Editing a helical minibinder against ZntR

The starting design is a 78-residue minibinder that lays two helices against ZntR, a bacterial helix-turn-helix transcriptional regulator. It covers an arginine-rich helical surface and the nearby loops. All structures and changes in binding described here come from computation, not experiment.

Target sequence: MRISEVAKAADVGVETVRFYERRGLIRQPMRPANGGFRSYPETVVLQIRFIREAQELGFSLGEIEDLLSLRSEPDTDCGKIRLRALAKRDDVDFKIKRLRRIRATLTKLIDACPGKGALEYCSIIEAMEPSARVDAEPGGTNGKRRNGRS

Starting binder sequence: SEERRQRIQRRLGRQNDQLDAKAREAQRKLDELERLDEEGEAKDPARNRRRIREYKRLIKQIYKPVDVIEALLEKLEQ

Folding the sequences together gives this model.
């Protein structure tokens, strides 16, 4: 298959196939001695689909490289793959917990904001100013008014 | 002639292989810069992000002549 045919069969752009080649996730086949097109085996389409599915689950490209290495080993135990999936789930759980904290903070800031008036009374702006995060107090008189108190 | 056509194909193929090698080298540098950014290990994070953008642009520029050469090789195969 030519690179354009691989890209079409895998439902990606040619630039994505080239990116996976540059990262070493798929092998670039040798160019024929006459300088013609590189011929890709059909199995490359399946490799690209595997990489895309793993990315959708939140695996990094380095982690995907590790998964691909394990799959190519003749004695790979499913337990090794399961351990990678468990670790990924734990990473996702940590991210969910962090995002829930961010959402809760935004909810408090929104609830404290009257939704109108001068920006110096905007709790949302005040919470984003660096001085508000350092000591939990608004900045000095001039610091309070640099972007409004908020 | 067929012999001239094959010499042109080999020359164009070698030029594309050299460009591909340059893109792989640029990608290795880009990967290290992105690792530093993700891990918070960059000494100057703003400069590091600027360099990331510069290497991404370089890789795009490398593939412009690659695409031209691939189109020429396609015509020569006919």
């Amino acid at each position: 298959m030519r690179i354009s045919e691989v890209a079409k069969a895998a439902d990606v752009g040619v630039e994505t196939v080239r990116f996976y080649e540059r990262r070493g996730l798929i092998r670039q086949p040798m160019r024929p001695a006459n300088g013609g097109f590189r011929s890709y085996p059909e199995t490359v389409v399946l490799q690209i689909r595997f990489i895309r599915e793993a990315q959708e689950l939140g695996f990094s490209l380095g982690e995907i490289e590790d998964l691909l290495s394990l799959r190519s080993e003749p004695d790979t135990d499913c337990g090794k793959i399961r351990l990678r999936a468990l670790a990924k789930r734990d990473d996702v759980d940590f991210k969910i917990k962090r995002l829930r904290r961010i959402r809760a903070t935004l909810t408090k800031l929104i609830d404290a904001c009257p939704g109108k008036g001068a920006l110096e009374y905007c709790s949302i702006i005040e919470a984003m100013e660096p001085s508000a995060r350092v000591d939990a107090e608004p900045g000095g008189t001039n610091g309070k008014r640099r972007n409004g108190r908020s | 002639s067929e012999e001239r056509r094959q010499r042109i194909q080999r020359r164009l193929g070698r030029q594309n292989d050299q460009l591909d090698a340059k893109a792989r080298e640029a990608q290795r540098k880009l990967d290290e810069l992105e690792r530093l950014d993700e891990e918070g290990e960059a000494k100057d994070p703003a400069r590091n992000r600027r360099r990331i953008r510069e290497y991404k642009r370089l890789i795009k520029q490398i593939y412009k002549p690659v695409d031209v050469i691939e189109a020429l090789l396609e015509k020569l195969e006919q």

Along the binder's first helix, Arg10, Gly13, Asp17 and Asp20 follow the target loop that includes Gln28, Arg31, Asn34 and Arg38, while Arg24, Gln27 and Asp31 reach the target helix around Arg22 and Arg23. On the binder's second helix, Ile59, Tyr63 and Asp67 face target Arg18 and Arg22, and Glu70, Leu73, Glu74 and Glu77 gather around target Phe37. Each design is made from the current lead, the best binder so far, and compared with it. Edits are always to the binder.

The first design changes glycine 13 to arginine and aspartate 17 to glutamate. Gly13 makes a backbone hydrogen bond to target Arg31, and Asp17 forms salt bridges with target Arg31 and Arg38. The modelled interaction gets much weaker, and no reliable pose emerges. A long, positive side chain at position 13 may crowd and repel Arg31, although the edits cannot be separated.

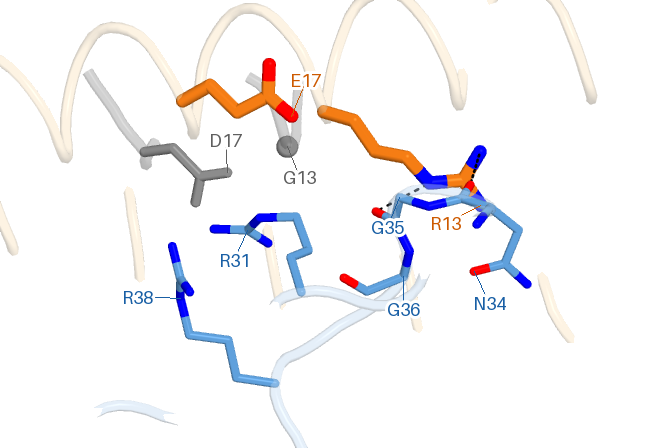
Glycine 13 to arginine and aspartate 17 to glutamate near target Arg31, Asn34 and Arg38, with old side chains gray, new ones orange and target residues blue. Dashes in these pictures mark polar contacts in a single prediction; a bond that most other predictions lack is treated as absent in the text.

The next design changes glutamate 70 to lysine and glutamate 77 to glycine. Both glutamates rest against target Phe37, and Glu70 also pairs with target Arg31. Computed binding goes down sharply, leaving the binder's placement uncertain. Lysine reverses the charge facing Arg31, while glycine removes a packing side chain and tends to loosen helices, so either could contribute.

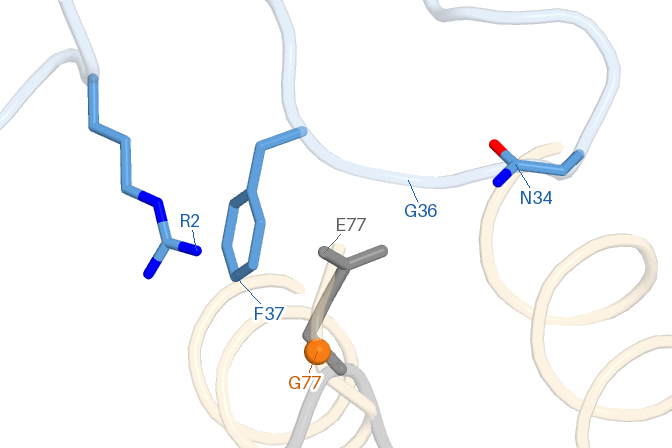
Glutamate 77 to glycine, overlaid on the earlier pose near target Arg2 and Phe37.

Arginine 24 to phenylalanine comes with glutamate 70 to aspartate. Arg24 lies against target Arg22 and hydrogen bonds to target Gln28, while Glu70 meets target Arg31 and Phe37. The pair is predicted to be beneficial, and both edits enter the current lead. Phe24 packs against target Glu21, Arg22 and Gln28. Asp70 still touches Phe37 but pairs with target Arg18 instead of Arg31, and binder Gln27 loses contact with target Phe19. Replacing a positive charge beside Arg22 with a flat, neutral ring plausibly helps, though neither edit is tested alone.

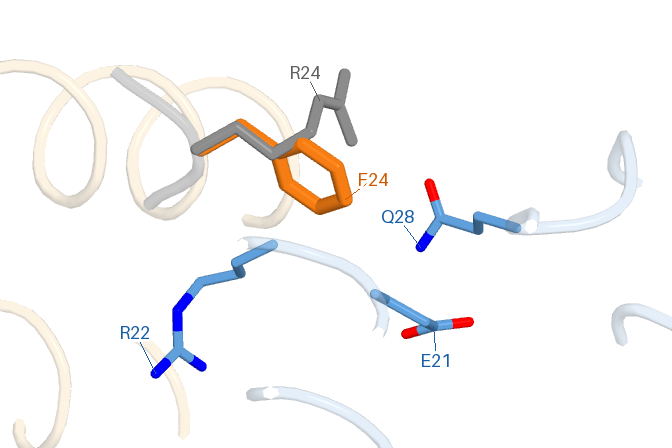
Arginine 24 to phenylalanine beside target Glu21, Arg22 and Gln28.

Another design changes glutamine 9 to isoleucine and tyrosine 63 to phenylalanine. Gln9 only grazes target Asn34 and Gly35, whereas Tyr63 lies against target Arg18 and Arg22 and hydrogen bonds to the latter. The result is computed to be unfavorable. Ile9 now rests on Gly35, and Phe63 keeps the ring packing but loses the hydrogen bond. This suggests that the tyrosine hydroxyl is useful, although Ile9 may share the responsibility.

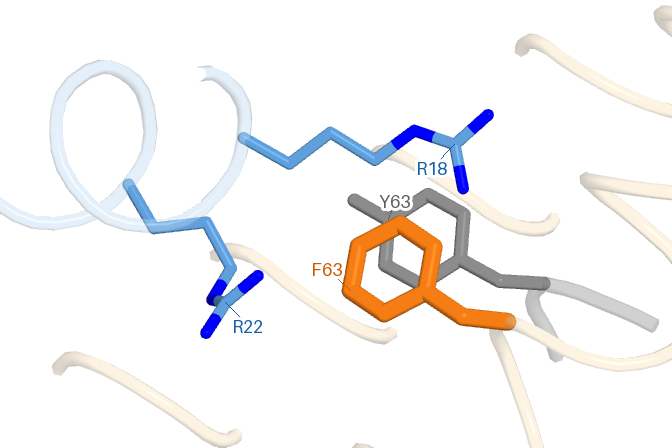
Tyrosine 63 to phenylalanine beside target Arg18 and Arg22.

Glycine 13 to serine, tyrosine 63 to threonine, glutamate 74 to leucine and glutamate 77 to methionine are made together. Gly13 bonds to target Arg31, and Tyr63 sits on target Arg18 and Arg22. In the current lead, both glutamates pair with target Arg2 and touch target Phe37. The combination is predicted to be highly damaging. No dependable complex is found, but losing a ring and two negative charges probably suits this basic surface poorly.

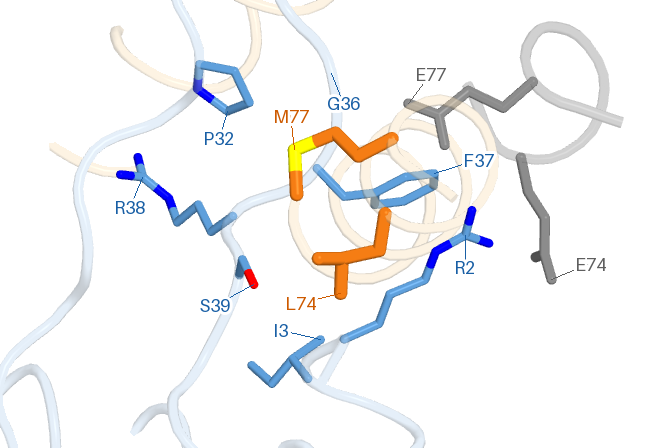
Glutamate 74 to leucine and glutamate 77 to methionine, overlaid on the earlier pose near target Arg2 and Phe37.

Aspartate 17 to tryptophan is paired with tyrosine 63 to asparagine. Asp17 bridges target Arg31 and Arg38, and Tyr63 covers target Arg18 and Arg22. Computed binding goes far down, and the binder cannot be placed with confidence. Tryptophan cannot form salt bridges and asparagine offers little packing surface, so both groups of arginines may lose a partner.

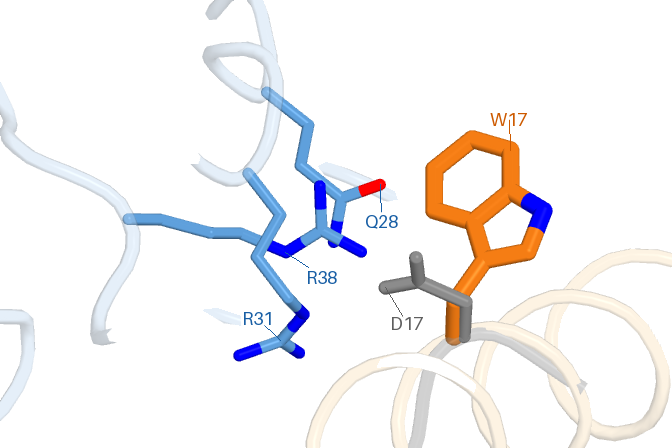
Aspartate 17 to tryptophan, overlaid on the earlier pose near target Gln28, Arg31 and Arg38.

The following design changes tyrosine 63 to aspartate and leucine 73 to tryptophan. Tyr63 contacts target Arg18 and Arg22, and Leu73 leans on target Phe37. The modelled interaction becomes far weaker, with no trustworthy pose. Although its charge complements arginine, aspartate may lack the surface to replace the ring, and tryptophan may fit poorly beside Phe37.

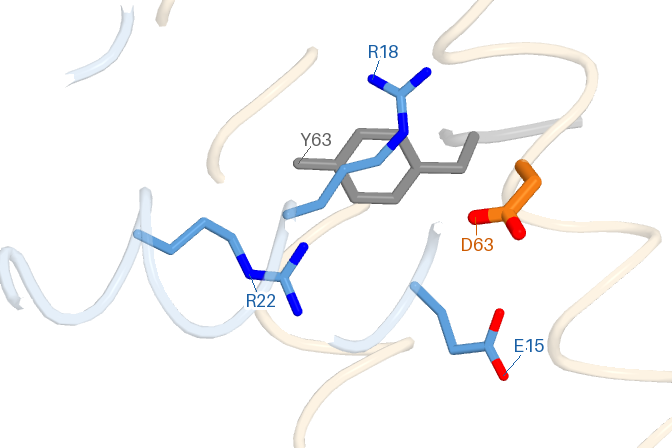
Tyrosine 63 to aspartate near target Glu15, Arg18 and Arg22.

Glycine 13 to glutamate accompanies aspartate 70 to glutamate. Gly13 meets target Arg31 through a backbone hydrogen bond, while Asp70 pairs with target Arg18 and touches target Phe37. These edits are predicted to be strongly deleterious, and the geometry is unresolved. Because the starting design accommodates Glu70, suspicion falls on position 13, where even an acidic side chain may obstruct the target loop's close approach.

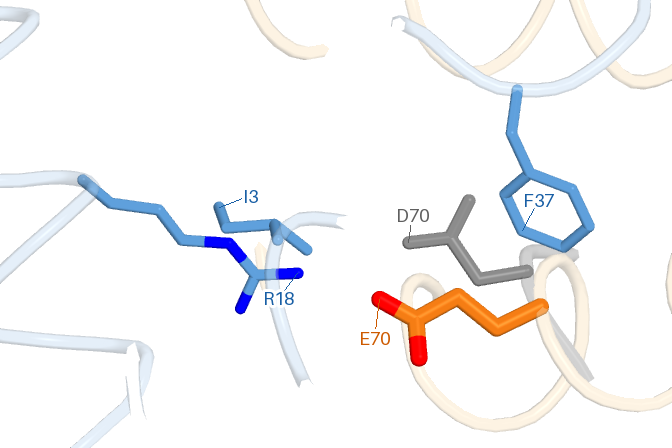
Aspartate 70 to glutamate, overlaid on the earlier pose near target Ile3, Arg18 and Phe37.

Arginine 4 to lysine, glutamate 38 to arginine, aspartate 70 to glutamate and lysine 75 to isoleucine make up the next design. Of these binder residues, only Asp70 consistently touches the target, at Arg18 and Phe37. The set is computed to be very unfavorable and yields no reliable pose. The contacts do not explain this, though a more positive binder might be less suited to a basic site.

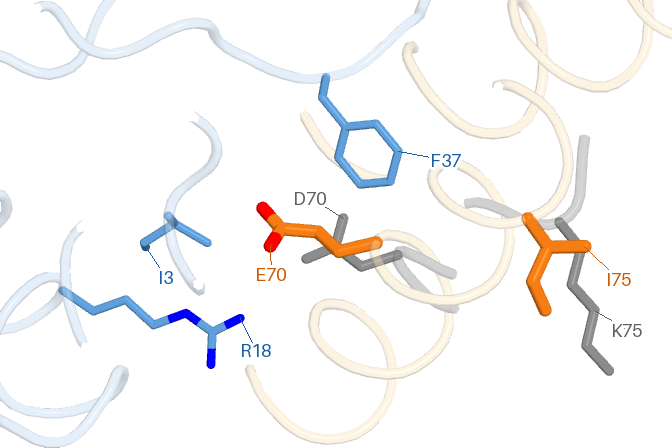
Aspartate 70 to glutamate and lysine 75 to isoleucine, overlaid on the earlier pose with target Ile3, Arg18 and Phe37.

Aspartate 20 to tryptophan is combined with tyrosine 63 to glutamate. Asp20 hydrogen bonds to target Gln28 and pairs with target Arg38, while Tyr63 rests on target Arg18 and Arg22. Computed binding drops steeply, and the arrangement of the chains is uncertain. The cost could come from losing the acid at position 20, the ring at position 63, or both.

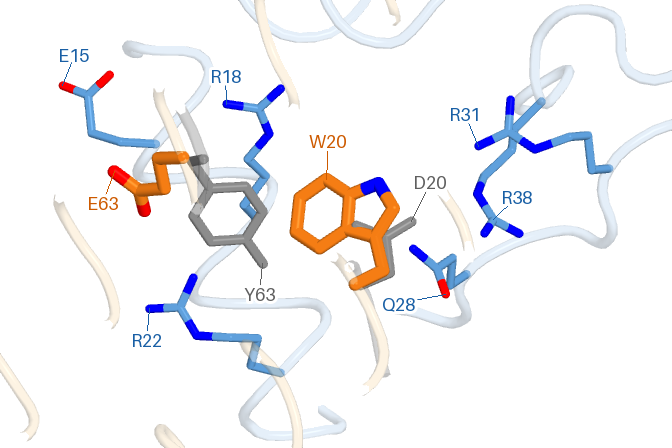
Aspartate 20 to tryptophan and tyrosine 63 to glutamate, overlaid on the earlier pose near target Arg18, Arg22, Gln28 and Arg38.

Leucine 73 to serine and glutamate 77 to methionine both alter residues lying against target Phe37, with Glu77 also pairing with target Arg2. The edits are predicted to be severely damaging, and no convincing complex results. Small, polar serine probably covers Phe37 poorly, and methionine cannot keep the charge pairing.

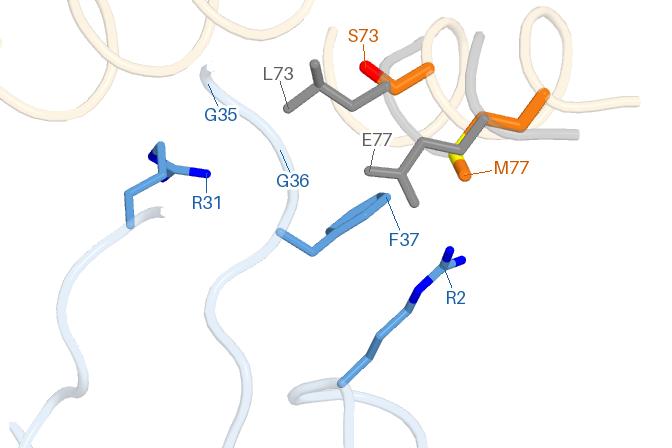
Leucine 73 to serine and glutamate 77 to methionine, overlaid on the earlier pose near target Arg2 and Phe37.

In the same region, leucine 73 to phenylalanine comes with glutamate 74 to aspartate. Both original residues touch target Phe37, and Glu74 forms a salt bridge with target Arg2. The modelled interaction gets much weaker, without a well-defined pose. Since both edits preserve chemical class, this patch may depend on side-chain shape and reach.

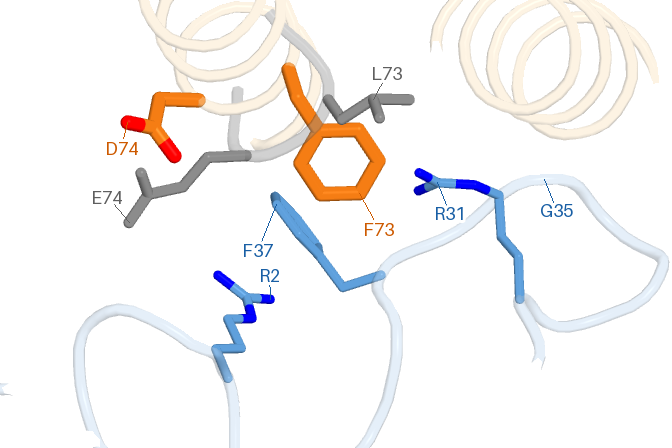
Leucine 73 to phenylalanine and glutamate 74 to aspartate, overlaid on the earlier pose near target Arg2 and Phe37.

On the binder's first helix, arginine 10 to valine is joined by asparagine 16 to tryptophan. Arg10 rests on target Asn34, and Asn16 only brushes target Arg31. The pair is computed to be strongly unfavorable. Val10 still touches Asn34, and Trp16 packs against target Arg31 and Arg38, but binder Gly13 loses its bond to Arg31 and binder Asp20 its salt bridge to Arg38. The large ring appears to gain packing at the expense of more useful polar contacts.

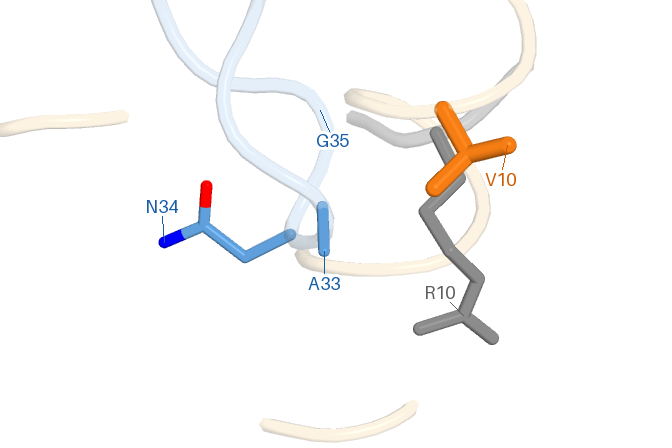
Arginine 10 to valine beside target Ala33, Asn34 and Gly35.

The next design changes aspartate 20 to tryptophan and phenylalanine 24 to arginine. Asp20 engages target Gln28 and Arg38, and Phe24 covers target Glu21, Arg22 and Gln28. Computed binding goes down by a wide margin. Trp20 lies against target Arg18, Glu21, Arg22 and Gln28, and Arg24 resumes its starting contacts. Binder Ala23 and Gln27 also gain contact with target Arg22 and Phe19, respectively. The added packing apparently cannot make up for the lost salt bridge and phenylalanine ring.

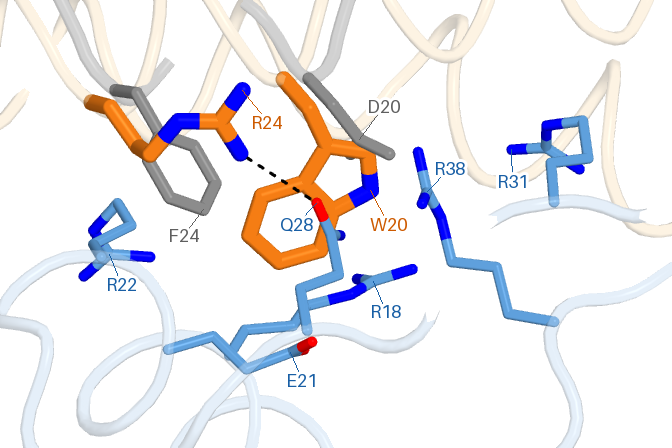
Aspartate 20 to tryptophan and phenylalanine 24 to arginine near target Glu21, Arg22, Gln28 and Arg38.

Another design changes glutamine 6 to valine, aspartate 31 to serine, isoleucine 59 to arginine and glutamate 74 to valine. Gln6 grazes target Asn34, Asp31 pairs with target Arg23, Ile59 rests on target Arg22, and Glu74 meets target Arg2 and Phe37. The set is predicted to be highly deleterious, with no settled pose. Removing two acids and placing a positive charge beside Arg22 probably spoils the charge match.

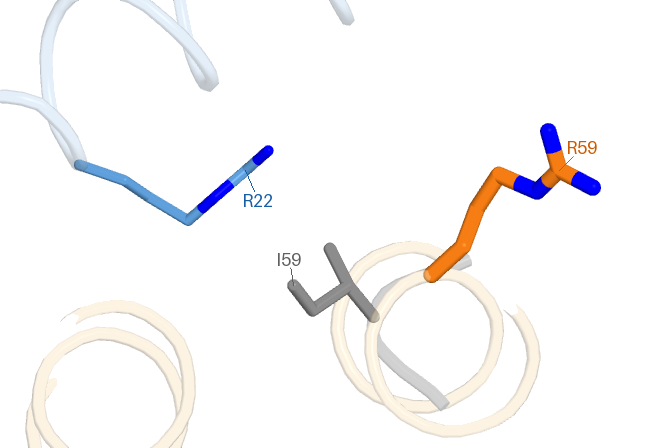
Isoleucine 59 to arginine, overlaid on the earlier pose near target Arg22.

Glutamine 9 to methionine, asparagine 16 to alanine, aspartate 20 to glutamate and aspartate 70 to glutamate are made together. Gln9 and Asn16 only skim the target loop, Asp20 engages target Gln28 and Arg38, and Asp70 meets target Arg18 and Phe37. The modelled interaction gets stronger, and all four edits pass into the current lead. Met9 and Ala16 remain peripheral. Glu20 keeps the aspartate's partners and adds a salt bridge to target Arg31, while Glu70 switches back to Arg31 and stays on Phe37. Binder Asp17 no longer packs against Arg31 but still pairs with it. The longer acids probably surround this arginine more fully, though no single edit can be credited.

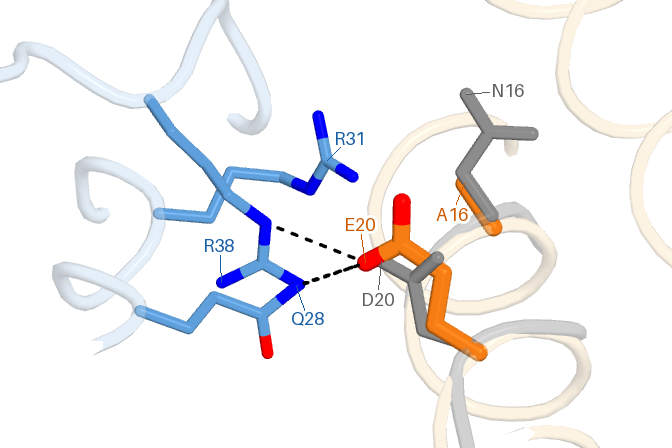
Aspartate 20 to glutamate and asparagine 16 to alanine near target Gln28, Arg31 and Arg38.

Arginine 4 to lysine, glutamate 20 to tryptophan, phenylalanine 24 to arginine and arginine 51 to leucine come next. Glu20 engages target Gln28, Arg31 and Arg38, and Phe24 covers target Glu21, Arg22 and Gln28, while Arg4 and Arg51 make no lasting target contact. Computed binding goes down sharply. Trp20 lies against Glu21, Arg22 and Gln28, keeping the hydrogen bond to Gln28 but losing the salt bridges, and Arg24 only brushes Arg22. Binder Glu74 gains packing against target Arg2, but binder Glu70 and Leu73 lose theirs against target Phe37. Again, tryptophan seems unable to stand in for both the acid and the phenylalanine.

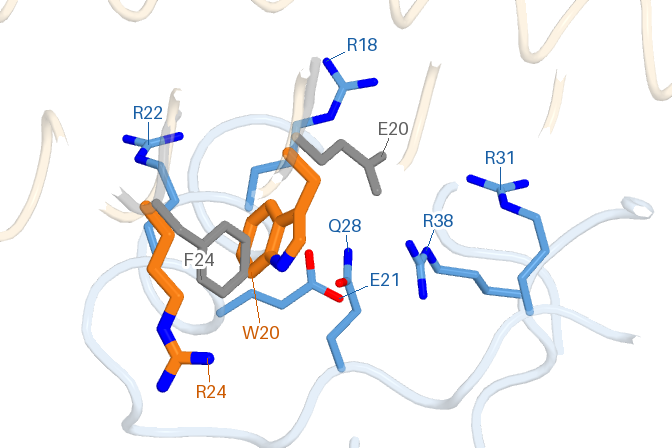
Glutamate 20 to tryptophan and phenylalanine 24 to arginine near target Glu21, Arg22, Gln28, Arg31 and Arg38.

The best design overall carries glutamine 9 to methionine, asparagine 16 to alanine, aspartate 20 to glutamate and arginine 24 to phenylalanine, with position 70 back at its original glutamate. Its modelled interaction is far stronger than the starting design's, and its interface is predicted with confidence.

Final binder sequence: SEERRQRIMRRLGRQADQLEAKAFEAQRKLDELERLDEEGEAKDPARNRRRIREYKRLIKQIYKPVDVIEALLEKLEQ

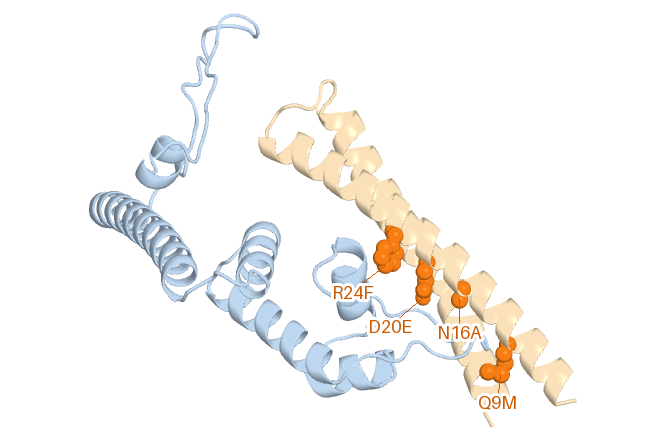
The final complex, with the target pale blue, the binder pale orange and the side chains that differ from the start as orange spheres.

The predictions favor a binder that meets ZntR's arginines with well-placed acids: Asp17, Glu20 and Glu70 around target Arg31, the first two also reaching target Arg38, with Asp31, Asp67 and Glu74 facing target Arg23, Arg18 and Arg2, respectively. They favor the rings of Phe24 and Tyr63 against target Arg22, with the tyrosine hydroxyl kept, and Leu73, Glu74 and Glu77 around target Phe37. Glycine appears to suit position 13, where the target loop comes close. Because every design combines edits, these preferences are inferences. The computed outcomes argue against adding positive charge, trading interface acids for neutral side chains, resizing the residues around target Phe37, and placing tryptophan at binder positions 16, 17 or 20.